User: How does a nanobody grip a helical surface where greasy side chains sit among acidic ones, flanked by loops with backbone groups to satisfy? The target is a HigA family addiction module antitoxin from unclassified Caudoviricetes, possibly just one domain of it.

Target sequence: MEIKHAGQLLKEKCEELKISGYSLAKDIGVSNSTITRLFNLETKMTCELALKLESCQKLKLKANTWMKYQVNYDIYCLREVQVKNTNKNN

Starting nanobody: QVQLVETGGGLVQAGGSLRLSCATSGFITSNYIMGWYRQAPGKERELVASIAYQGYTSYADSVKGRFTISRDNAKNTISLEMNSLKPDDTAVYYCNIRNVLNRDENNWGQGTQVTVSS

Here is the predicted structure of the unmutated complex.
């Protein structure tokens, strides 16, 4: 599975399907800012939002798929926060 | 490329506190790991504290319980609150931002001096 924040995956799917963030928010019953923050990777996918996205027939992705992307990304970042920076450029 | 400017260094007595701040020129995204490093004279630069966008943190054993790293995405700043300072904490402190998905994006500030007197 490619390492990708679930918000980035959602943004890419919406672009492929020509669905605006505004239209998506209306369709699944969340605020525009909820979708905008997720697209900008300011918040993470939650189980509650993943279930709402599953109800969107156009996206055709299960809640578990959204959560797998988000969890894999979060674990990757947690591992990276513990890695000592050994870059010699400074 | 993100440019970084550290502030808040200075001279403080042992047991005292300082708050370091790092202003960033760019927007902090979830791909970034942010950190504070320090370098004392004659020693290698060492990791002090790091924070992922999601809020995951890591601390050197020598500073656990005394230092707190935080970030404020709205202000594009990274902070290090340093409490119970010891003379061994004397060093130049550097802010760092690196991109976990593009290792060439690795940026350092010029540093701020922290001196802890006994």
């Amino acid at each position: 599975m490619e390492i990708k924040h679930a918000g980035q995956l959602l943004k890419e799917k919406c672009e492929e399907l020509k669905i605006s963030g505004y239209s998506l928010a209306k369709d699944i019953g969340v605020s525009n800012s909820t979708i905008t923050r997720l697209f900008n990777l300011e918040t993470k996918m939650t189980c509650e939002l993943a279930l709402k996205l599953e109800s969107c027939q156009k996206l055709k992705l299960k809640a578990n798929t959204w959560m797998k992307y988000q969890v894999n990304y979060d674990i990757y970042c947690l591992r990276e926060v513990q890695v000592k920076n050994t870059n010699k450029n400074n | 490329q993100v440019q970084l400017v550290e502030t808040g260094g200075g001279l403080v007595q042992a047991g005292g506190s300082l708050r370091l701040s790092c202003a960033t020129s760019g927007f902090i995204t979830s791909n970034y790991i942010m950190g504070w490093y320090r370098q004392a004279p004659g020693k290698e630069r060492e990791l002090v504290a790091s924070i992922a966008y999601q809020g995951y943190t890591s601390y050197a054993d020598s500073v656990k319980g005394r230092f707190t790293i935080s970030r404020d995405n709205a202000k594009n700043t990274i902070s290090l609150e340093m409490n119970s300072l010891k003379p061994d904490d004397t060093a130049v402190y550097y802010c760092n931002i690196r991109n976990v998905l593009n290792r060439d994006e690795n940026n350092w500030g010029q540093g701020t001096q922290v001196t802890v007197s006994s």

Expert: It has to cover the nonpolar patches while giving buried polar groups partners. Every structure and binding change here is a computer prediction, not a measurement. Numbering runs sequentially along each chain rather than following an antibody scheme.

User: What does the nanobody swap Tyr56His do in CDR2?

Expert: It is predicted to leave binding about unchanged. Tyrosine lies against target Asp74 and Leu78, while the smaller histidine keeps only Leu78. The pose shifts, trading contacts with target Asn85 for one with Val83. The starting design remains the current lead.

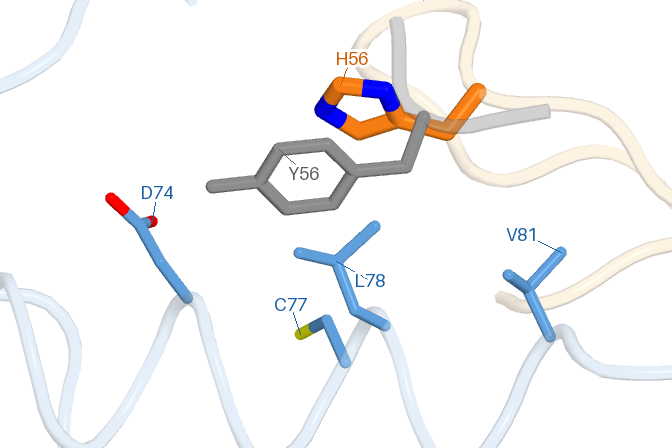
Tyr56His near target Asp74 and Leu78, with the old side chain gray, the new one orange and target residues blue. In every panel, a dashed line is a polar contact in that particular model; the text follows the consensus of the predictions, so the two can differ.

User: And Ala52Val/Gln54Asn, also in CDR2?

Expert: This candidate underperforms in silico. Alanine touches target Val81, and glutamine hydrogen-bonds to target Asp74 while resting on Cys77. No reliable pose emerges afterward, so crowding by valine and asparagine's shorter reach are only possibilities.

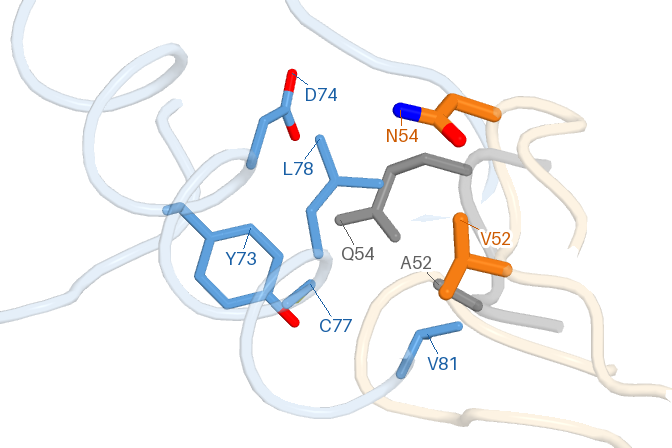
Ala52Val/Gln54Asn near target Asp74, Cys77 and Val81.

User: What about Asn106Thr in CDR3?

Expert: It is predicted to boost binding and becomes the current lead. Threonine keeps the hydrogen bond to target Asn85 and adds packing on Asn87, which also gains a hydrogen bond from nanobody Asp104. A compact hydroxyl side chain may let this target loop settle closer.

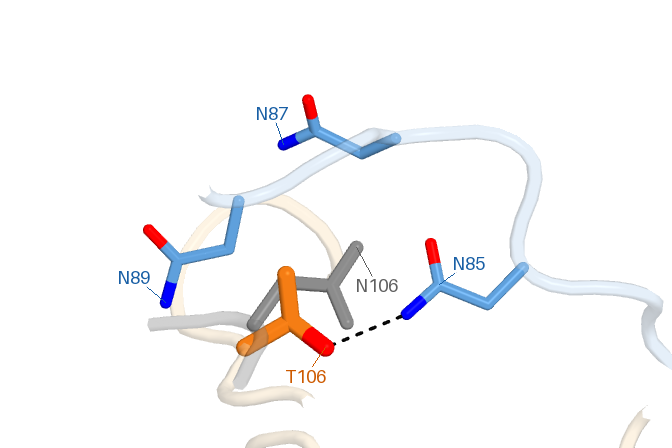
Asn106Thr beside target Asn85 and Asn87.

User: How does Tyr56Thr/Ser58Glu fare in CDR2?

Expert: The pair is predicted to destabilize the complex severely. In the current lead, the tyrosine covers target Asp74, Cys77 and Leu78, and the serine touches Gln82. The new arrangement is uncertain, but losing the ring, adding a charge or both could be responsible.

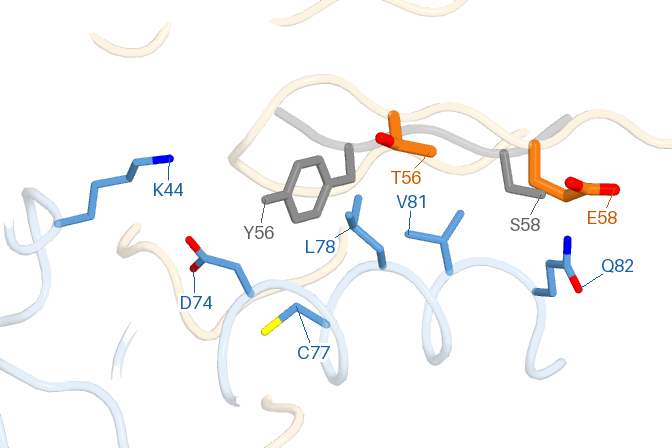
Tyr56Thr/Ser58Glu near target Asp74, Cys77, Leu78 and Gln82.

User: What happens with Ser30Asp/Ile33Val in CDR1?

Expert: It underperforms badly in silico. Serine hydrogen-bonds to the backbone of target Leu41, and isoleucine packs against target Glu80 and Val81. With no dependable pose, I can only suggest that aspartate suits that backbone poorly or valine leaves a gap.

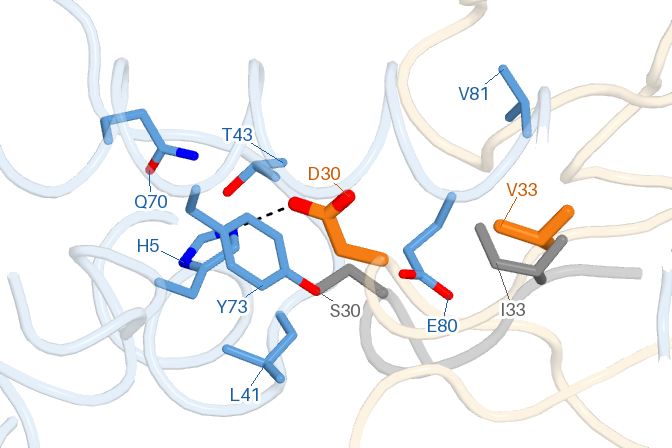
Ser30Asp/Ile33Val near target Leu41, Glu80 and Val81.

User: And Tyr53Asn/Arg103Met, spanning CDR2 and CDR3?

Expert: Together they are predicted to diminish binding sharply. The tyrosine leans on target Glu42, while the arginine forms a salt bridge with target Glu80 and touches Val83. Asparagine offers less surface and methionine no charge, but the candidate cannot be placed confidently and neither swap is isolated.

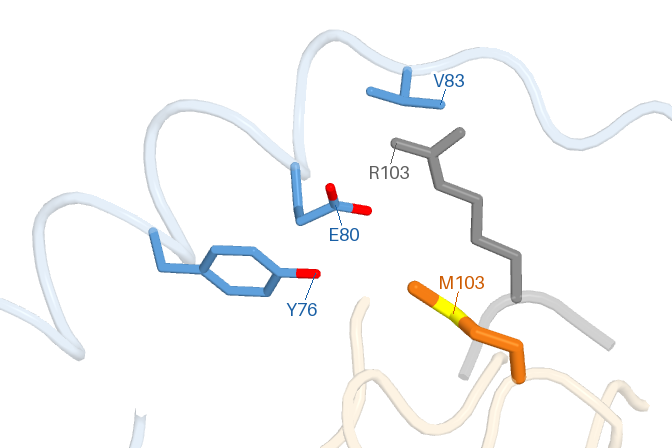
Arg103Met, laid onto the earlier design's pose, near target Glu80 and Val83.

User: What of Ser50Asp in CDR2 with Asp104Val in CDR3?

Expert: Ser50Asp/Asp104Val is predicted to destabilize the complex greatly. Serine hydrogen-bonds to the backbone of target Val81, and aspartate to target Asn87. The resulting pose is unresolved. A carboxylate cannot donate a hydrogen bond as serine can, and valine's side chain forms none, so either might hurt.

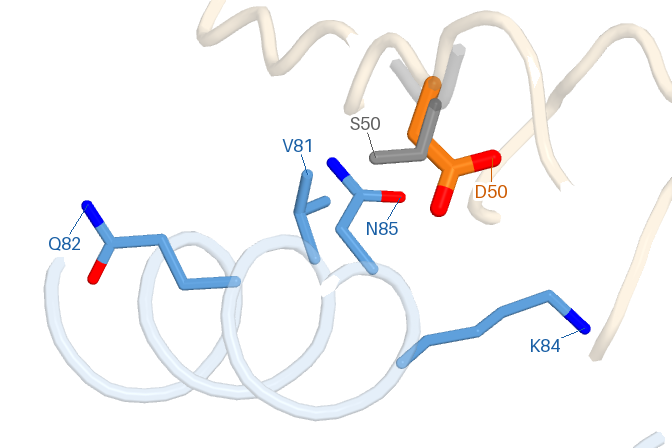
Ser50Asp near target Val81 and Gln82.

User: How about Leu101Glu/Arg103Leu in CDR3?

Expert: In silico, it underperforms by a wide margin. Leu101 normally rests on target Ile3 and Tyr76. No trustworthy pose shows the replacements, but placing an acid on that nonpolar patch while removing the charge paired with target Glu80 is plausibly costly.

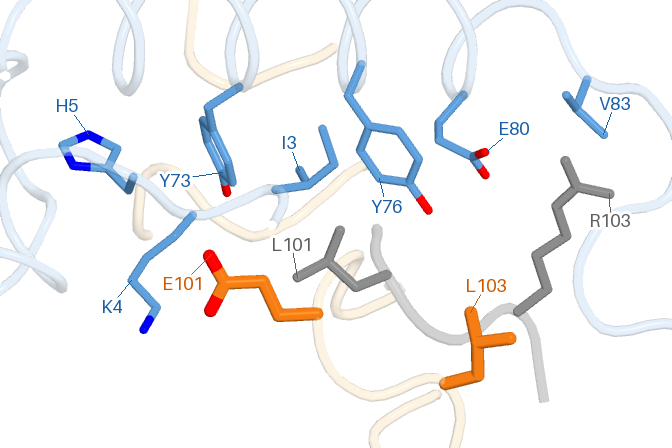
Leu101Glu/Arg103Leu near target Ile3, Tyr76 and Glu80.

User: What does Arg103Asn do alone?

Expert: It is predicted to diminish binding. Arginine's contacts with target Glu80 and Val83 vanish, asparagine finds no lasting partner, and hydrogen bonds to target Asp74 and Asn87 disappear elsewhere. This suggests that arginine's reach and charge matter, consistent with the methionine and leucine candidates.

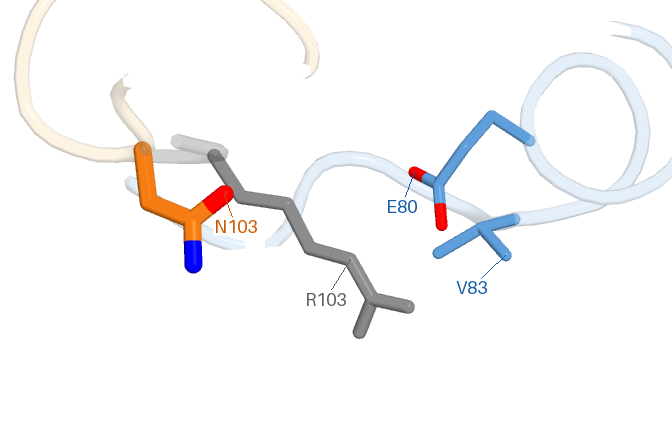
Arg103Asn near target Glu80 and Val83.

User: And Asn107Leu, further along CDR3?

Expert: It performs on a par with the current lead in silico, so it is not kept. Asparagine only grazes target Asn89 and leucine makes no consistent contact, suggesting a peripheral position.

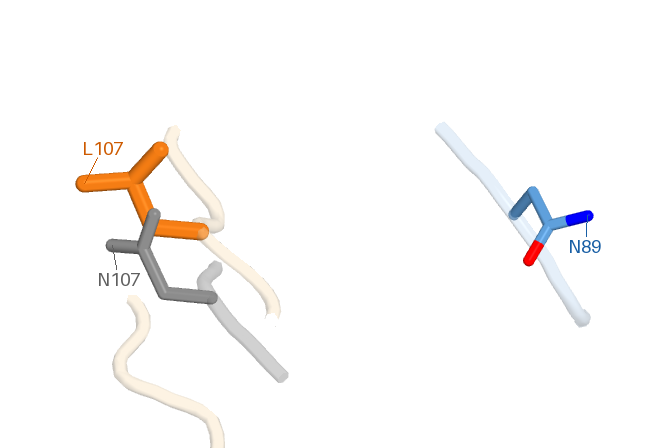
Asn107Leu near target Asn89.

User: What about Thr106Ser?

Expert: Predicted binding holds about steady, and threonine stays. Serine preserves the hydrogen bond to target Asn85 but loses packing on Asn87, which nanobody Trp108 picks up. Threonine's methyl group seems dispensable.

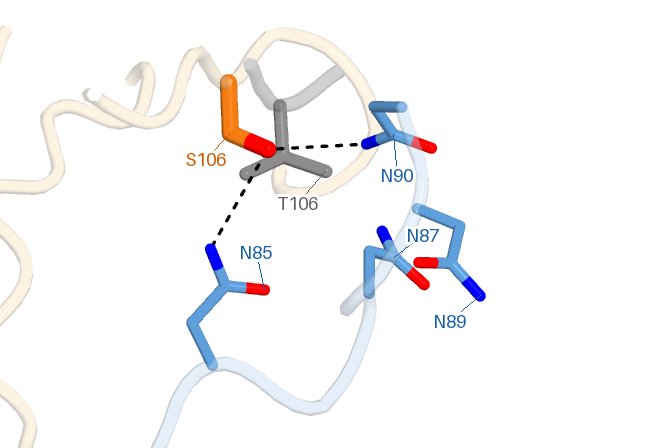
Thr106Ser beside target Asn85 and Asn87.

User: How does Asp104Asn/Thr106Asn compare?

Expert: It is predicted to destabilize the complex. Position 104 loses its hydrogen bond to target Asn87, position 106 retains only its bond to Asn85, and nanobody Arg103 loses its salt bridge. Reversing the earlier gain at 106 could explain this, leaving the role of 104 unclear.

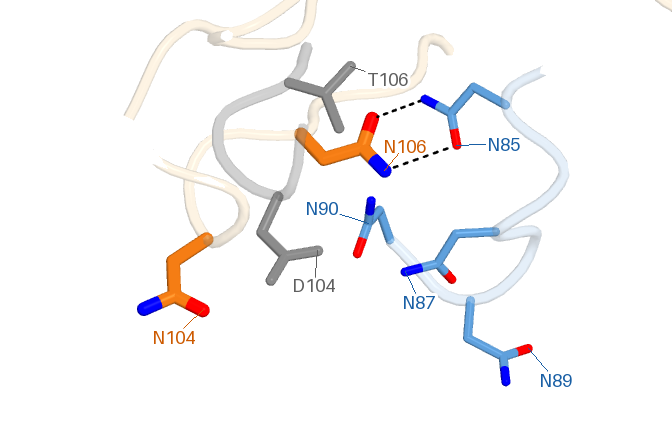
Asp104Asn/Thr106Asn near target Asn85 and Asn87.

User: What does Thr29Asn do in CDR1?

Expert: It strongly outperforms the current lead in silico and replaces it. Threonine merely brushes target Asn40, whereas asparagine hydrogen-bonds to that residue's backbone and packs on Leu41. Its amide apparently has the reach to anchor this edge, although some contacts with the target helix are lost.

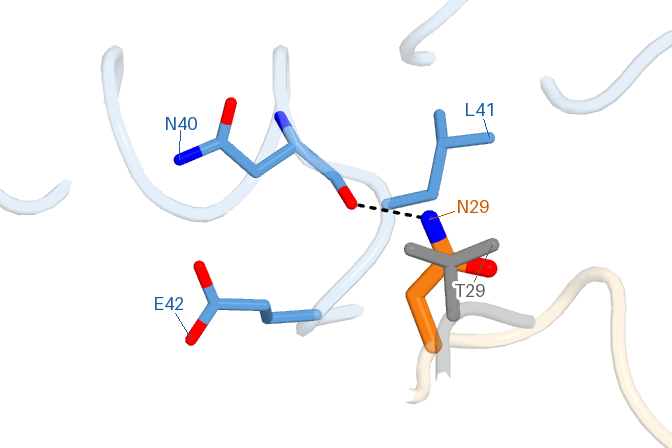
Thr29Asn beside target Asn40 and Leu41.

User: And Asn29Ile at the same position?

Expert: That swap is predicted to diminish binding steeply. Isoleucine cannot make the hydrogen bond and scarcely meets target Asn40 or Leu41. Like threonine, it branches close to the backbone and lacks an amide, so both shape and polarity may count.

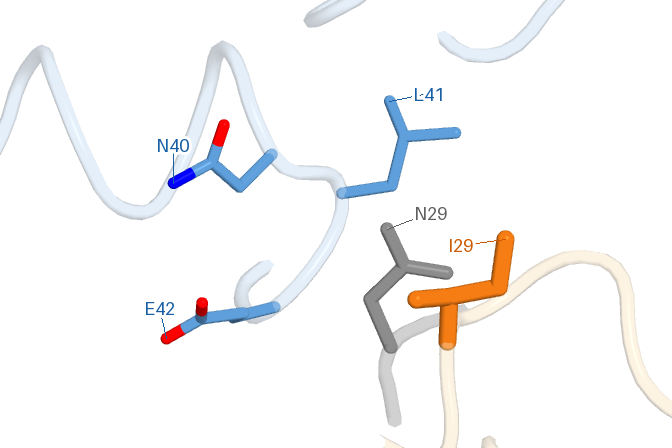
Asn29Ile beside target Asn40 and Leu41.

User: What about Ser30Gln next door?

Expert: Complex stability is predicted to stay much the same, so serine remains. Glutamine keeps the main-chain bonds to target Leu41 and Tyr73, and exchanges serine's side-chain bond to Leu41 for bonds to target His5 and the Thr43 backbone. Nanobody Tyr53 loses its bond to target Glu42, so gains and losses may cancel.

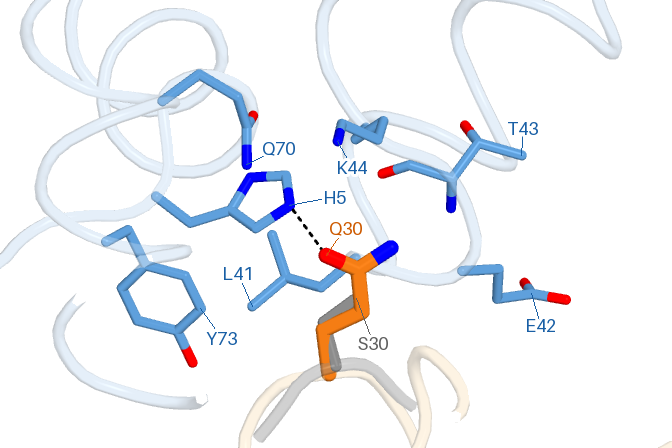
Ser30Gln near target His5, Leu41, Thr43 and Tyr73.

User: How does Ser58Gly/Val100Ile fare, across CDR2 and CDR3?

Expert: It is predicted to stabilize the complex and becomes the current lead. Glycine gives up serine's contact with target Gln82. Isoleucine retains valine's backbone bond to target Tyr76 and its packing on Tyr76 and Glu80, while also reaching Tyr73 and Cys77. Fuller coverage of the helix is a plausible cause, though neither swap is assessed alone.

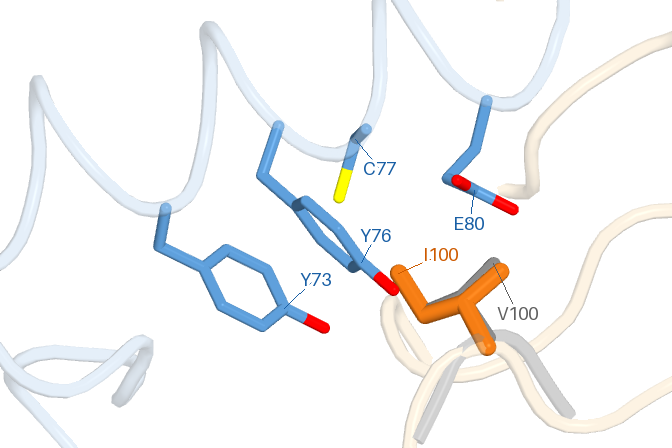
Val100Ile against target Tyr73, Tyr76, Cys77 and Glu80.

User: Which design is best overall, and what does this target want?

Expert: The best carries Thr29Asn/Ser58Gly/Val100Ile/Asn106Thr and far outperforms the start in silico, with a confidently modelled interface.

Final nanobody: QVQLVETGGGLVQAGGSLRLSCATSGFINSNYIMGWYRQAPGKERELVASIAYQGYTGYADSVKGRFTISRDNAKNTISLEMNSLKPDDTAVYYCNIRNILNRDETNWGQGTQVTVSS

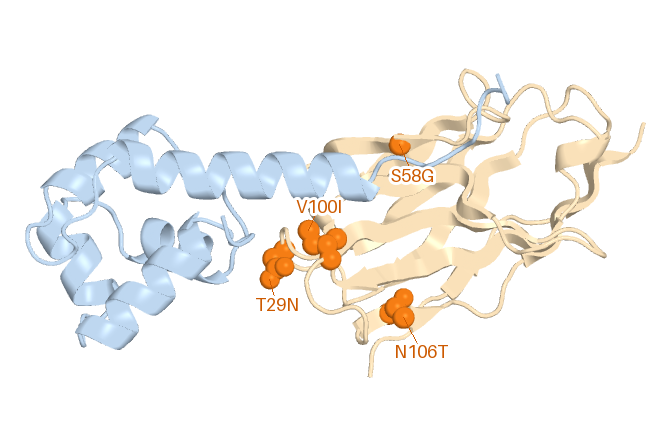
The final complex, with the target pale blue, the nanobody pale orange and side chains differing from the start as orange spheres.

The predictions favor neutral hydrogen-bonding side chains facing the target's backbone: nanobody Asn29 at target Asn40, Ser30 at Leu41 and Ser50 at Val81. Along the target helix from Tyr73 to Val81, they favor nonpolar or aromatic cover from nanobody Ile33, Tyr56, Ile100 and Leu101, with Arg98 pairing with target Glu80. Nanobody Tyr53 covers target Glu42.

They also favor arginine at nanobody position 103 and a small hydroxyl side chain at 106, though neither is among the final model's main contacts. Avoid isoleucine at 29 and asparagine at 103, and be wary of acids at 30, 50, 58 and 101, bearing in mind that each acid appears only alongside a second swap.